The starting design is an antibody Fv directed at the plasmid stabilization system protein ParE from Epilithonimonas. It sits mainly against the target's helices, with both chains contributing.

Target: MEIEIVWTDRAEKGLFKTIEYLKSNWTKKEILRLEDNIHKFIERIKLQPSLYPKTIRFKHLHKGMVDENNYIVYKINPKKKQIVIINFRDGKQKSIY

Starting design: VH: EVKLEESGGGLVQPGGSMKLSCATSGFKFRDYNMDWVRQSPEKGLEWVAEIRDGLHRGATYYAESVKGRFTISRDDSKRRVYLQMNTLRAEDTGIYYCTGGEGFIHWFQYWGQGTLVTVSA VL: DVVMTQTPLSLPVSLGNQASISCRSSQSLLFDNGNNYLHWYLQKPGQSPKLLIYKASNRFSGVPDRFSGSGSGTDFTLKISRVEAEDLGVYFCSQDFDWAITFGSGTKLEIK

Predicted structure:
Amino acid sequence: MEIEIVWTDRAEKGLFKTIEYLKSNWTKKEILRLEDNIHKFIERIKLQPSLYPKTIRFKHLHKGMVDENNYIVYKINPKKKQIVIINFRDGKQKSIY
Amino acid sequence: EVKLEESGGGLVQPGGSMKLSCATSGFKFRDYNMDWVRQSPEKGLEWVAEIRDGLHRGATYYAESVKGRFTISRDDSKRRVYLQMNTLRAEDTGIYYCTGGEGFIHWFQYWGQGTLVTVSA
Amino acid sequence: DVVMTQTPLSLPVSLGNQASISCRSSQSLLFDNGNNYLHWYLQKPGQSPKLLIYKASNRFSGVPDRFSGSGSGTDFTLKISRVEAEDLGVYFCSQDFDWAITFGSGTKLEIK
């Protein structure tokens, strides 16, 4: 049974902004590192959906660091066999979770 | 089963135009980066262009040899990728492969069978 | 552009014997996360290339365990422990460490 990963528009916008920042200010190496870390994060939560702790403000959401700078917020929808990526954010921004 | 099928190749004169198409099935197309890679006896395998998946907003990248002349595009509803080739040159001759890989990887997991493009007077 | 140099260009082999193919890059493909962005493809006669090994040493789905990749930095090796007739064709290495993805010229594996 394979869990489907679905990204919200907000999460896609967050990822896109981060990749565009890296393109403009860094090299391909930083983009490759980020994308490999996201891939690993996704594979981990497919295997263990509850691996990362729930957020403080929203008990149905989970938060995990992708790397030292970026985190993912996601929710588990077991009836649809889905994990929904709610947001992708820079960890230096003020937490709203 | 993953399938990639190229079409639209043929004979064209230098300076002419041609549009290649690649029909895909067997994977969630929106989540895949799609590329064109060509092969000729003189240059071997040569990456041509990439269009990133939906998460990357379909960002496009081109080999220097084709910038300004070629345009890669995708239609996620039809699960197709296209290569519009303008101002064709003899050195563009080759077998053109449609390739793809999951959105966070940068190598070519799947390849079509190729379509031959011949640019000759 | 990163230049990929393969040796030998032609490798005659007897069935059942080991084959070893070398790929050398003009610059290091090792990133600080420990991954080498070097990949191997096999093009069988009359067919398109197919992915064999990614990130130097990982076999793609369905690839037999007689194929193994090794190496790091600028020097990489593909080994086939017991060559079978279905392994014949041209082997290409490639890199995606740089924006311009490049391929080696190929090594043709053929019956001795």

Numbering runs sequentially along each chain, without an antibody numbering scheme. Heavy K28, R30, R52 and R57 form salt bridges with target E4, E12, E35 and D9, respectively. Heavy H56 and H106 hydrogen-bond to target E35, while heavy F104 lies against target L15, E35 and I38. The light chain covers target K23 and much of the stretch from K28 to D36, largely with aromatic side chains.

All structures and binding changes here are computed, and none has been confirmed by measurement.

## Trial 1: heavy R57Q

What happens when heavy R57Q removes a positive charge from CDR-H2?

Prediction: Binding is essentially unchanged. Glutamine loses arginine's salt bridge with target D9 but still rests against target F16, suggesting that the bridge is dispensable. The starting design remains the current lead.

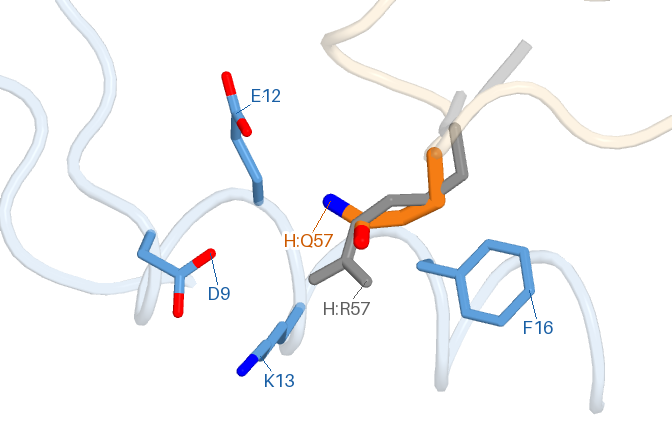
Heavy R57Q beside target D9, E12, K13 and F16, with the old side chain gray, the new one orange and target residues blue. Only one of the repeated predictions is pictured each time, with dashes for its possible hydrogen bonds; the description keeps to bonds found in a majority of the models.

## Trial 2: heavy R57N

And what of heavy R57N, one carbon shorter than glutamine?

Prediction: This mutation is predicted to weaken binding and is dropped. The model cannot place this variant reliably, so its contacts are unknown. Arginine and glutamine both reach target F16, and asparagine may be too short.

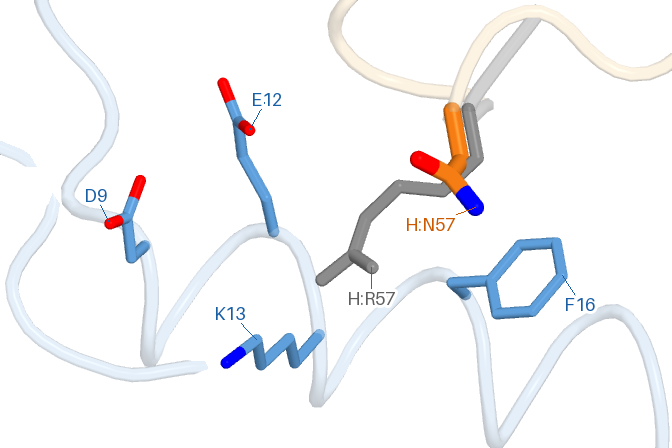
Heavy R57N with target D9, E12, K13 and F16.

## Trial 3: heavy L55H

How does a polar ring fare in CDR-H2, with heavy L55H?

Prediction: Binding stays about level, so leucine remains. Leucine touches target W7, E12 and L15, whereas histidine keeps W7 and hydrogen-bonds to E12. Heavy H56 picks up target L15, and light W99 loses target K23. The gains and losses may cancel.

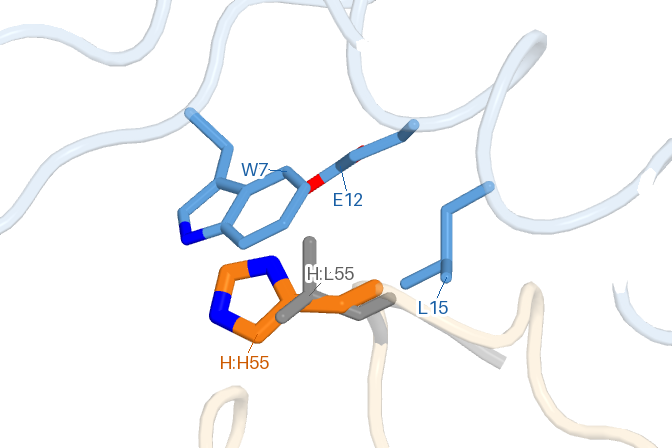
Heavy L55H with target W7, E12 and L15.

## Trial 4: heavy H56Y

What does a larger ring do next door, with heavy H56Y?

Prediction: Tyrosine is predicted to strengthen binding, and this design becomes the current lead. Like histidine, it hydrogen-bonds to target E35, but it also presses against E35 and target I19. Heavy H106 gains packing against E35, while heavy R52 loses its salt bridge there. Burying more surface while keeping the hydrogen bond probably outweighs that loss.

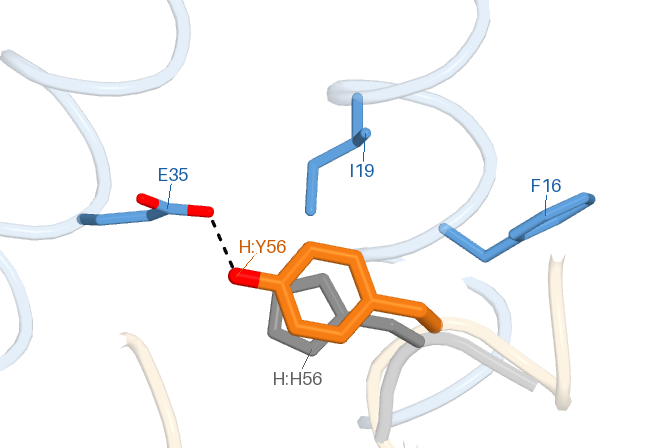
Heavy H56Y with target F16, I19 and E35.

## Trial 5: heavy R30Q

Does it matter if heavy R30Q neutralizes a charge in CDR-H1?

Prediction: The change is predicted to weaken binding, so arginine stays. In the current lead, heavy R30 has no persistent target contact, and glutamine makes none either. Heavy H106 loses touch with target K28, but the contacts offer no direct explanation.

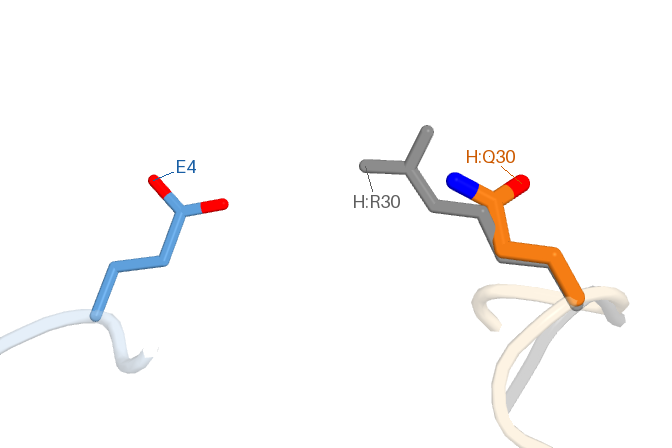
Heavy R30Q with target E4.

## Trial 6: light D98Q

What follows when light D98Q swaps an acid for an amide in CDR-L3?

Prediction: Binding hardly moves, and aspartate is retained. Both residues make a backbone hydrogen bond with target K28, which probably explains why the charge matters little.

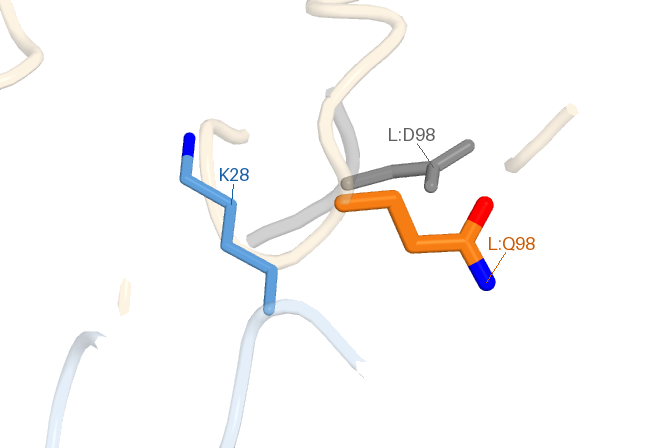
Light D98Q with target K28.

## Trial 7: light W99D

How does CDR-L3 respond to a small acid, with light W99D?

Prediction: It is predicted to weaken binding sharply and is discarded. Tryptophan lies against target K28 and I31, while aspartate only grazes K28. Heavy H106 also loses K28. Heavy R52 regains its bridge to target E35 and light F31 reaches target L32, but apparently neither replaces the broad ring.

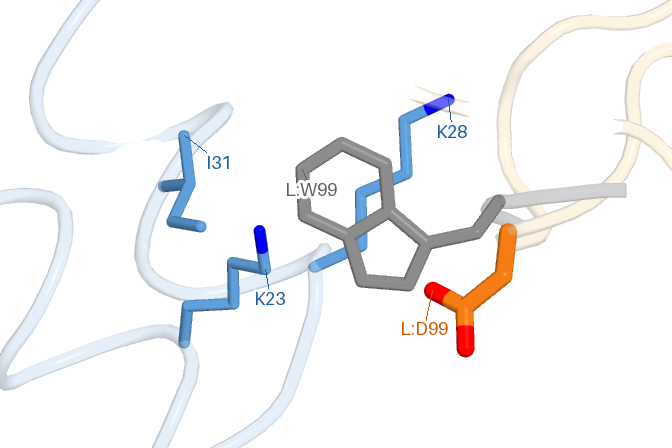
Light W99D with target K23, K28 and I31.

## Trial 8: heavy Y56M

What if heavy Y56M trades the ring for a flexible, nonpolar chain?

Prediction: Methionine is predicted to weaken binding, so tyrosine stays. It touches target L15 and I19 but gives up both the packing and the hydrogen bond at target E35, although the heavy R52 bridge and the light F31 contact with target L32 appear again. Histidine offers the hydrogen bond and methionine the I19 contact; tyrosine likely does best by offering both.

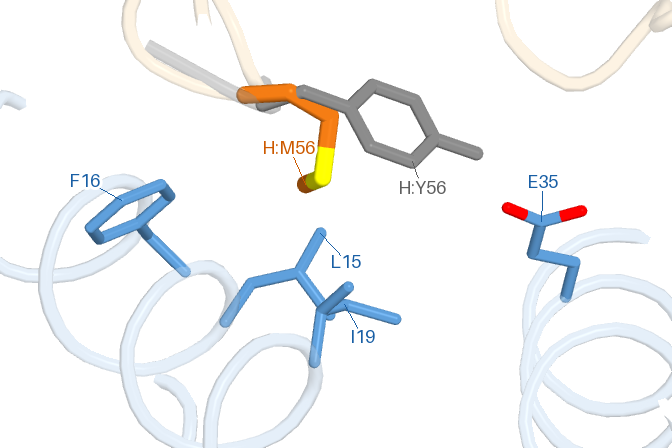
Heavy Y56M with target L15, F16, I19 and E35.

## Trial 9: light Y37L

What does light Y37L, a smaller hydrophobe in CDR-L1, bring?

Prediction: Binding is comparable, and the current lead stands. Leucine only brushes target L32, where tyrosine sits snugly, and light F97 loses target K29 and L32. Light F31 takes up L32 and heavy R52 bridges to target E35, perhaps compensating.

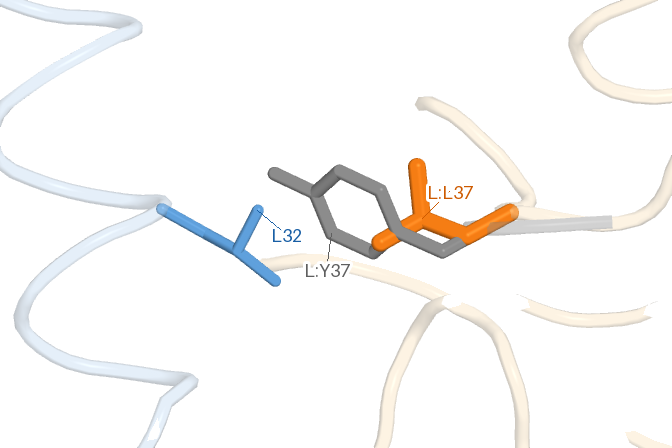
Light Y37L with target L32.

## Trial 10: light W99Q

How does a neutral amide compare in CDR-L3, with light W99Q?

Prediction: The mutation is predicted to weaken binding greatly and is set aside. Glutamine keeps target K28 but loses I31, and heavy H106 loses its packing against target K28 and E35. Heavy Y61 gains a hydrogen bond to target K23, and light F31 meets target L32. Since an acid and an amide both fare badly, the missing hydrophobic bulk is the likely cause.

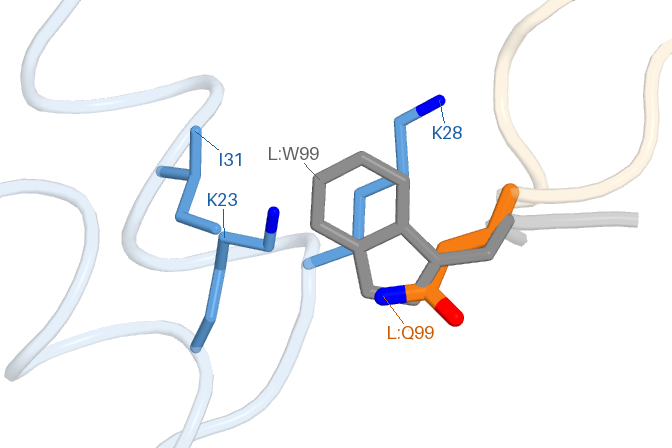
Light W99Q with target K23, K28 and I31.

## Trial 11: heavy D53N

What comes of removing a negative charge from CDR-H2 with heavy D53N?

Prediction: This is predicted to strengthen binding, and it joins heavy H56Y in the current lead. Neither aspartate nor asparagine holds a lasting target contact, and heavy L55 loses target L15, so the contacts do not explain the gain. An effect on loop shape or local charge is possible.

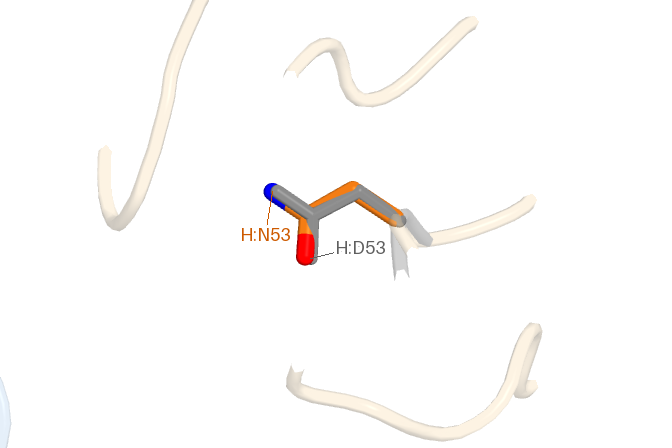
Heavy D53N, with no target residue near enough to draw.

## Trial 12: light F97G

What happens when light F97G removes a CDR-L3 side chain altogether?

Prediction: Glycine is predicted to strengthen binding and enters the current lead. Phenylalanine rests against target K29 and L32, whereas glycine only skims K28 and L32, and light F31 loses target R33. Lost contacts cannot account for the gain, though glycine may let the loop settle with less strain.

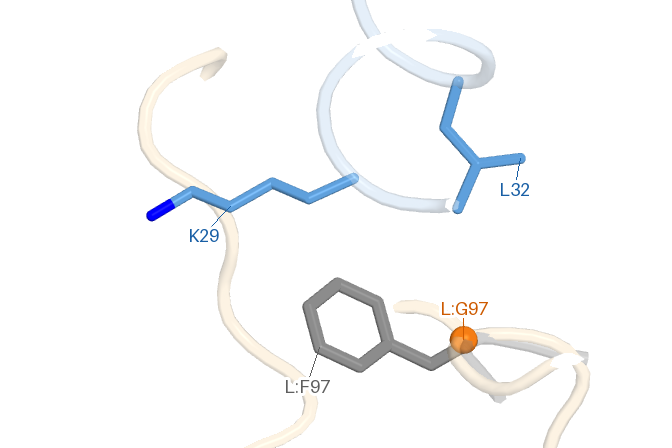
Light F97G with target K29 and L32.

## Trial 13: light D98E

Does a longer acid, light D98E, make a difference?

Prediction: Binding is much the same, so aspartate stays. The backbone hydrogen bond with target K28 persists, as it does with glutamine, again suggesting that the side chain is secondary.

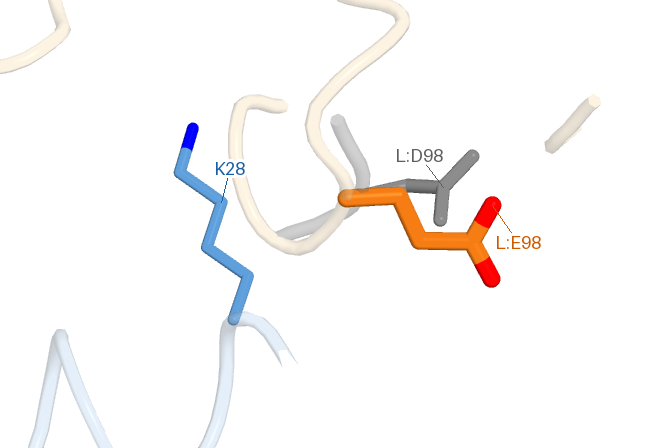
Light D98E with target K28.

## Trial 14: heavy H106T

How does a smaller polar residue do in CDR-H3, with heavy H106T?

Prediction: Threonine is predicted to weaken binding substantially and is not kept. Histidine nestles against target K28, L32 and E35 and hydrogen-bonds to E35. Threonine makes only glancing contact with L32 and E35, so it seems too short to fill the space or make that bond.

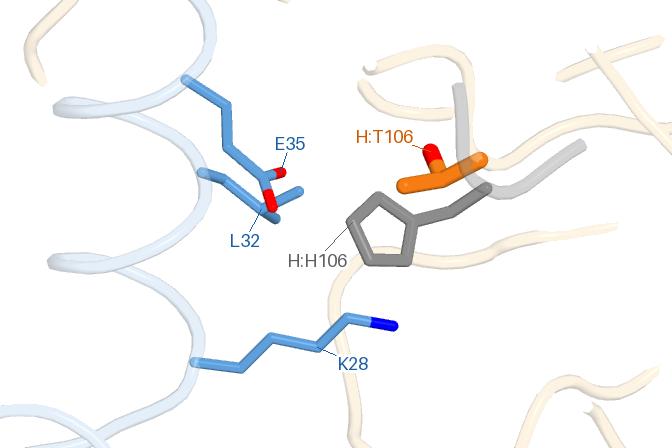
Heavy H106T with target K28, L32 and E35.

## Trial 15: heavy G101S

What does adding a small side chain to CDR-H3 do, with heavy G101S?

Prediction: Binding shows no clear shift, and glycine remains. Neither residue engages the target consistently, which may be why the swap is tolerated.

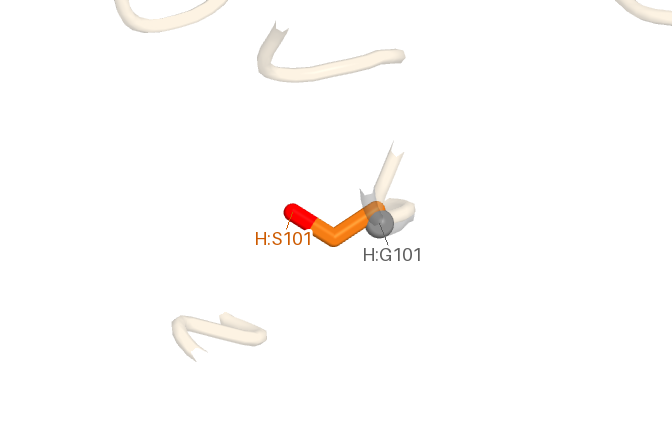
Heavy G101S, with no target residue near enough to draw.

## Trial 16: heavy W107Y

And if heavy W107Y exchanges one CDR-H3 aromatic for another?

Prediction: Binding is about equal, so tryptophan stays. Neither ring makes sustained contact with the target, and either presumably suits the loop.

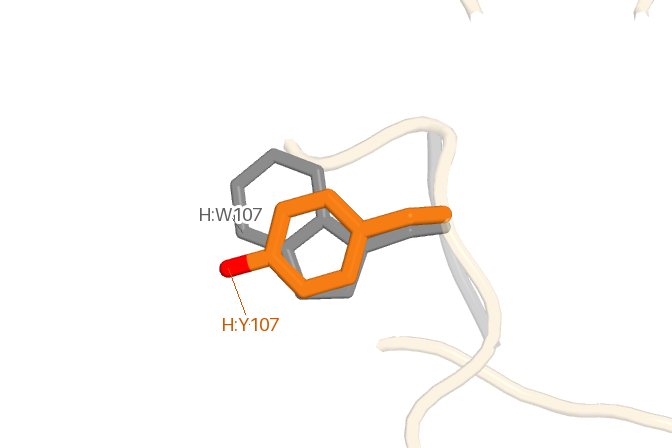
Heavy W107Y, with no target residue near enough to draw.

## What the target wants

The best design overall carries heavy D53N/H56Y and light F97G. It is predicted to bind far more strongly than the starting design, and its interface is modelled with confidence.

Final design: VH: EVKLEESGGGLVQPGGSMKLSCATSGFKFRDYNMDWVRQSPEKGLEWVAEIRNGLYRGATYYAESVKGRFTISRDDSKRRVYLQMNTLRAEDTGIYYCTGGEGFIHWFQYWGQGTLVTVSA VL: DVVMTQTPLSLPVSLGNQASISCRSSQSLLFDNGNNYLHWYLQKPGQSPKLLIYKASNRFSGVPDRFSGSGSGTDFTLKISRVEAEDLGVYFCSQDGDWAITFGSGTKLEIK

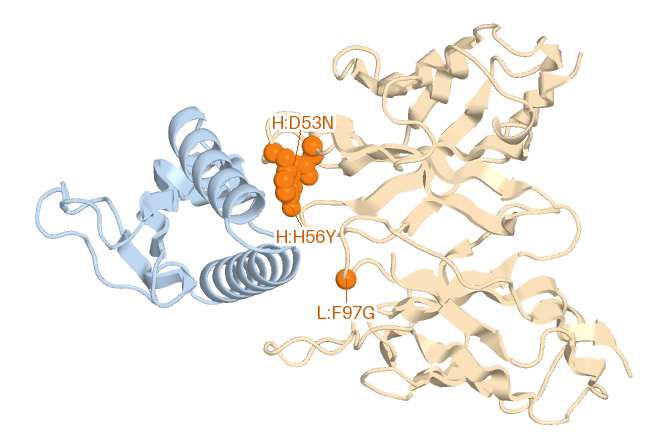
The whole final complex, with the target pale blue, the binder pale orange and side chains that differ from the start as orange spheres.

The predictions favor rings that fit closely against the target's helices. Heavy 56 does best as tyrosine, covering target I19 while hydrogen-bonding to E35. Heavy 106 favors histidine, which also bonds to E35 and spans target K28 and L32. Light 99 favors tryptophan, lying against target K23, K28 and I31 in the final model. Heavy F104 and light F31 add further packing, though neither is tested by mutation.

Heavy 57 appears to need length more than charge, and heavy 30 favors arginine, which pairs with target E12 in the final model. Asparagine at heavy 53 and glycine at light 97 are preferred for reasons the contacts leave open. Heavy 55, 101 and 107 and light 37 and 98 tolerate the substitutions tried.

The changes predicted to cost most, and so the ones to avoid, put smaller polar side chains at light 99 or heavy 106. The predictions also argue against shortening heavy 57 to asparagine, neutralizing heavy 30, or giving up the hydrogen bond from heavy 56 to target E35.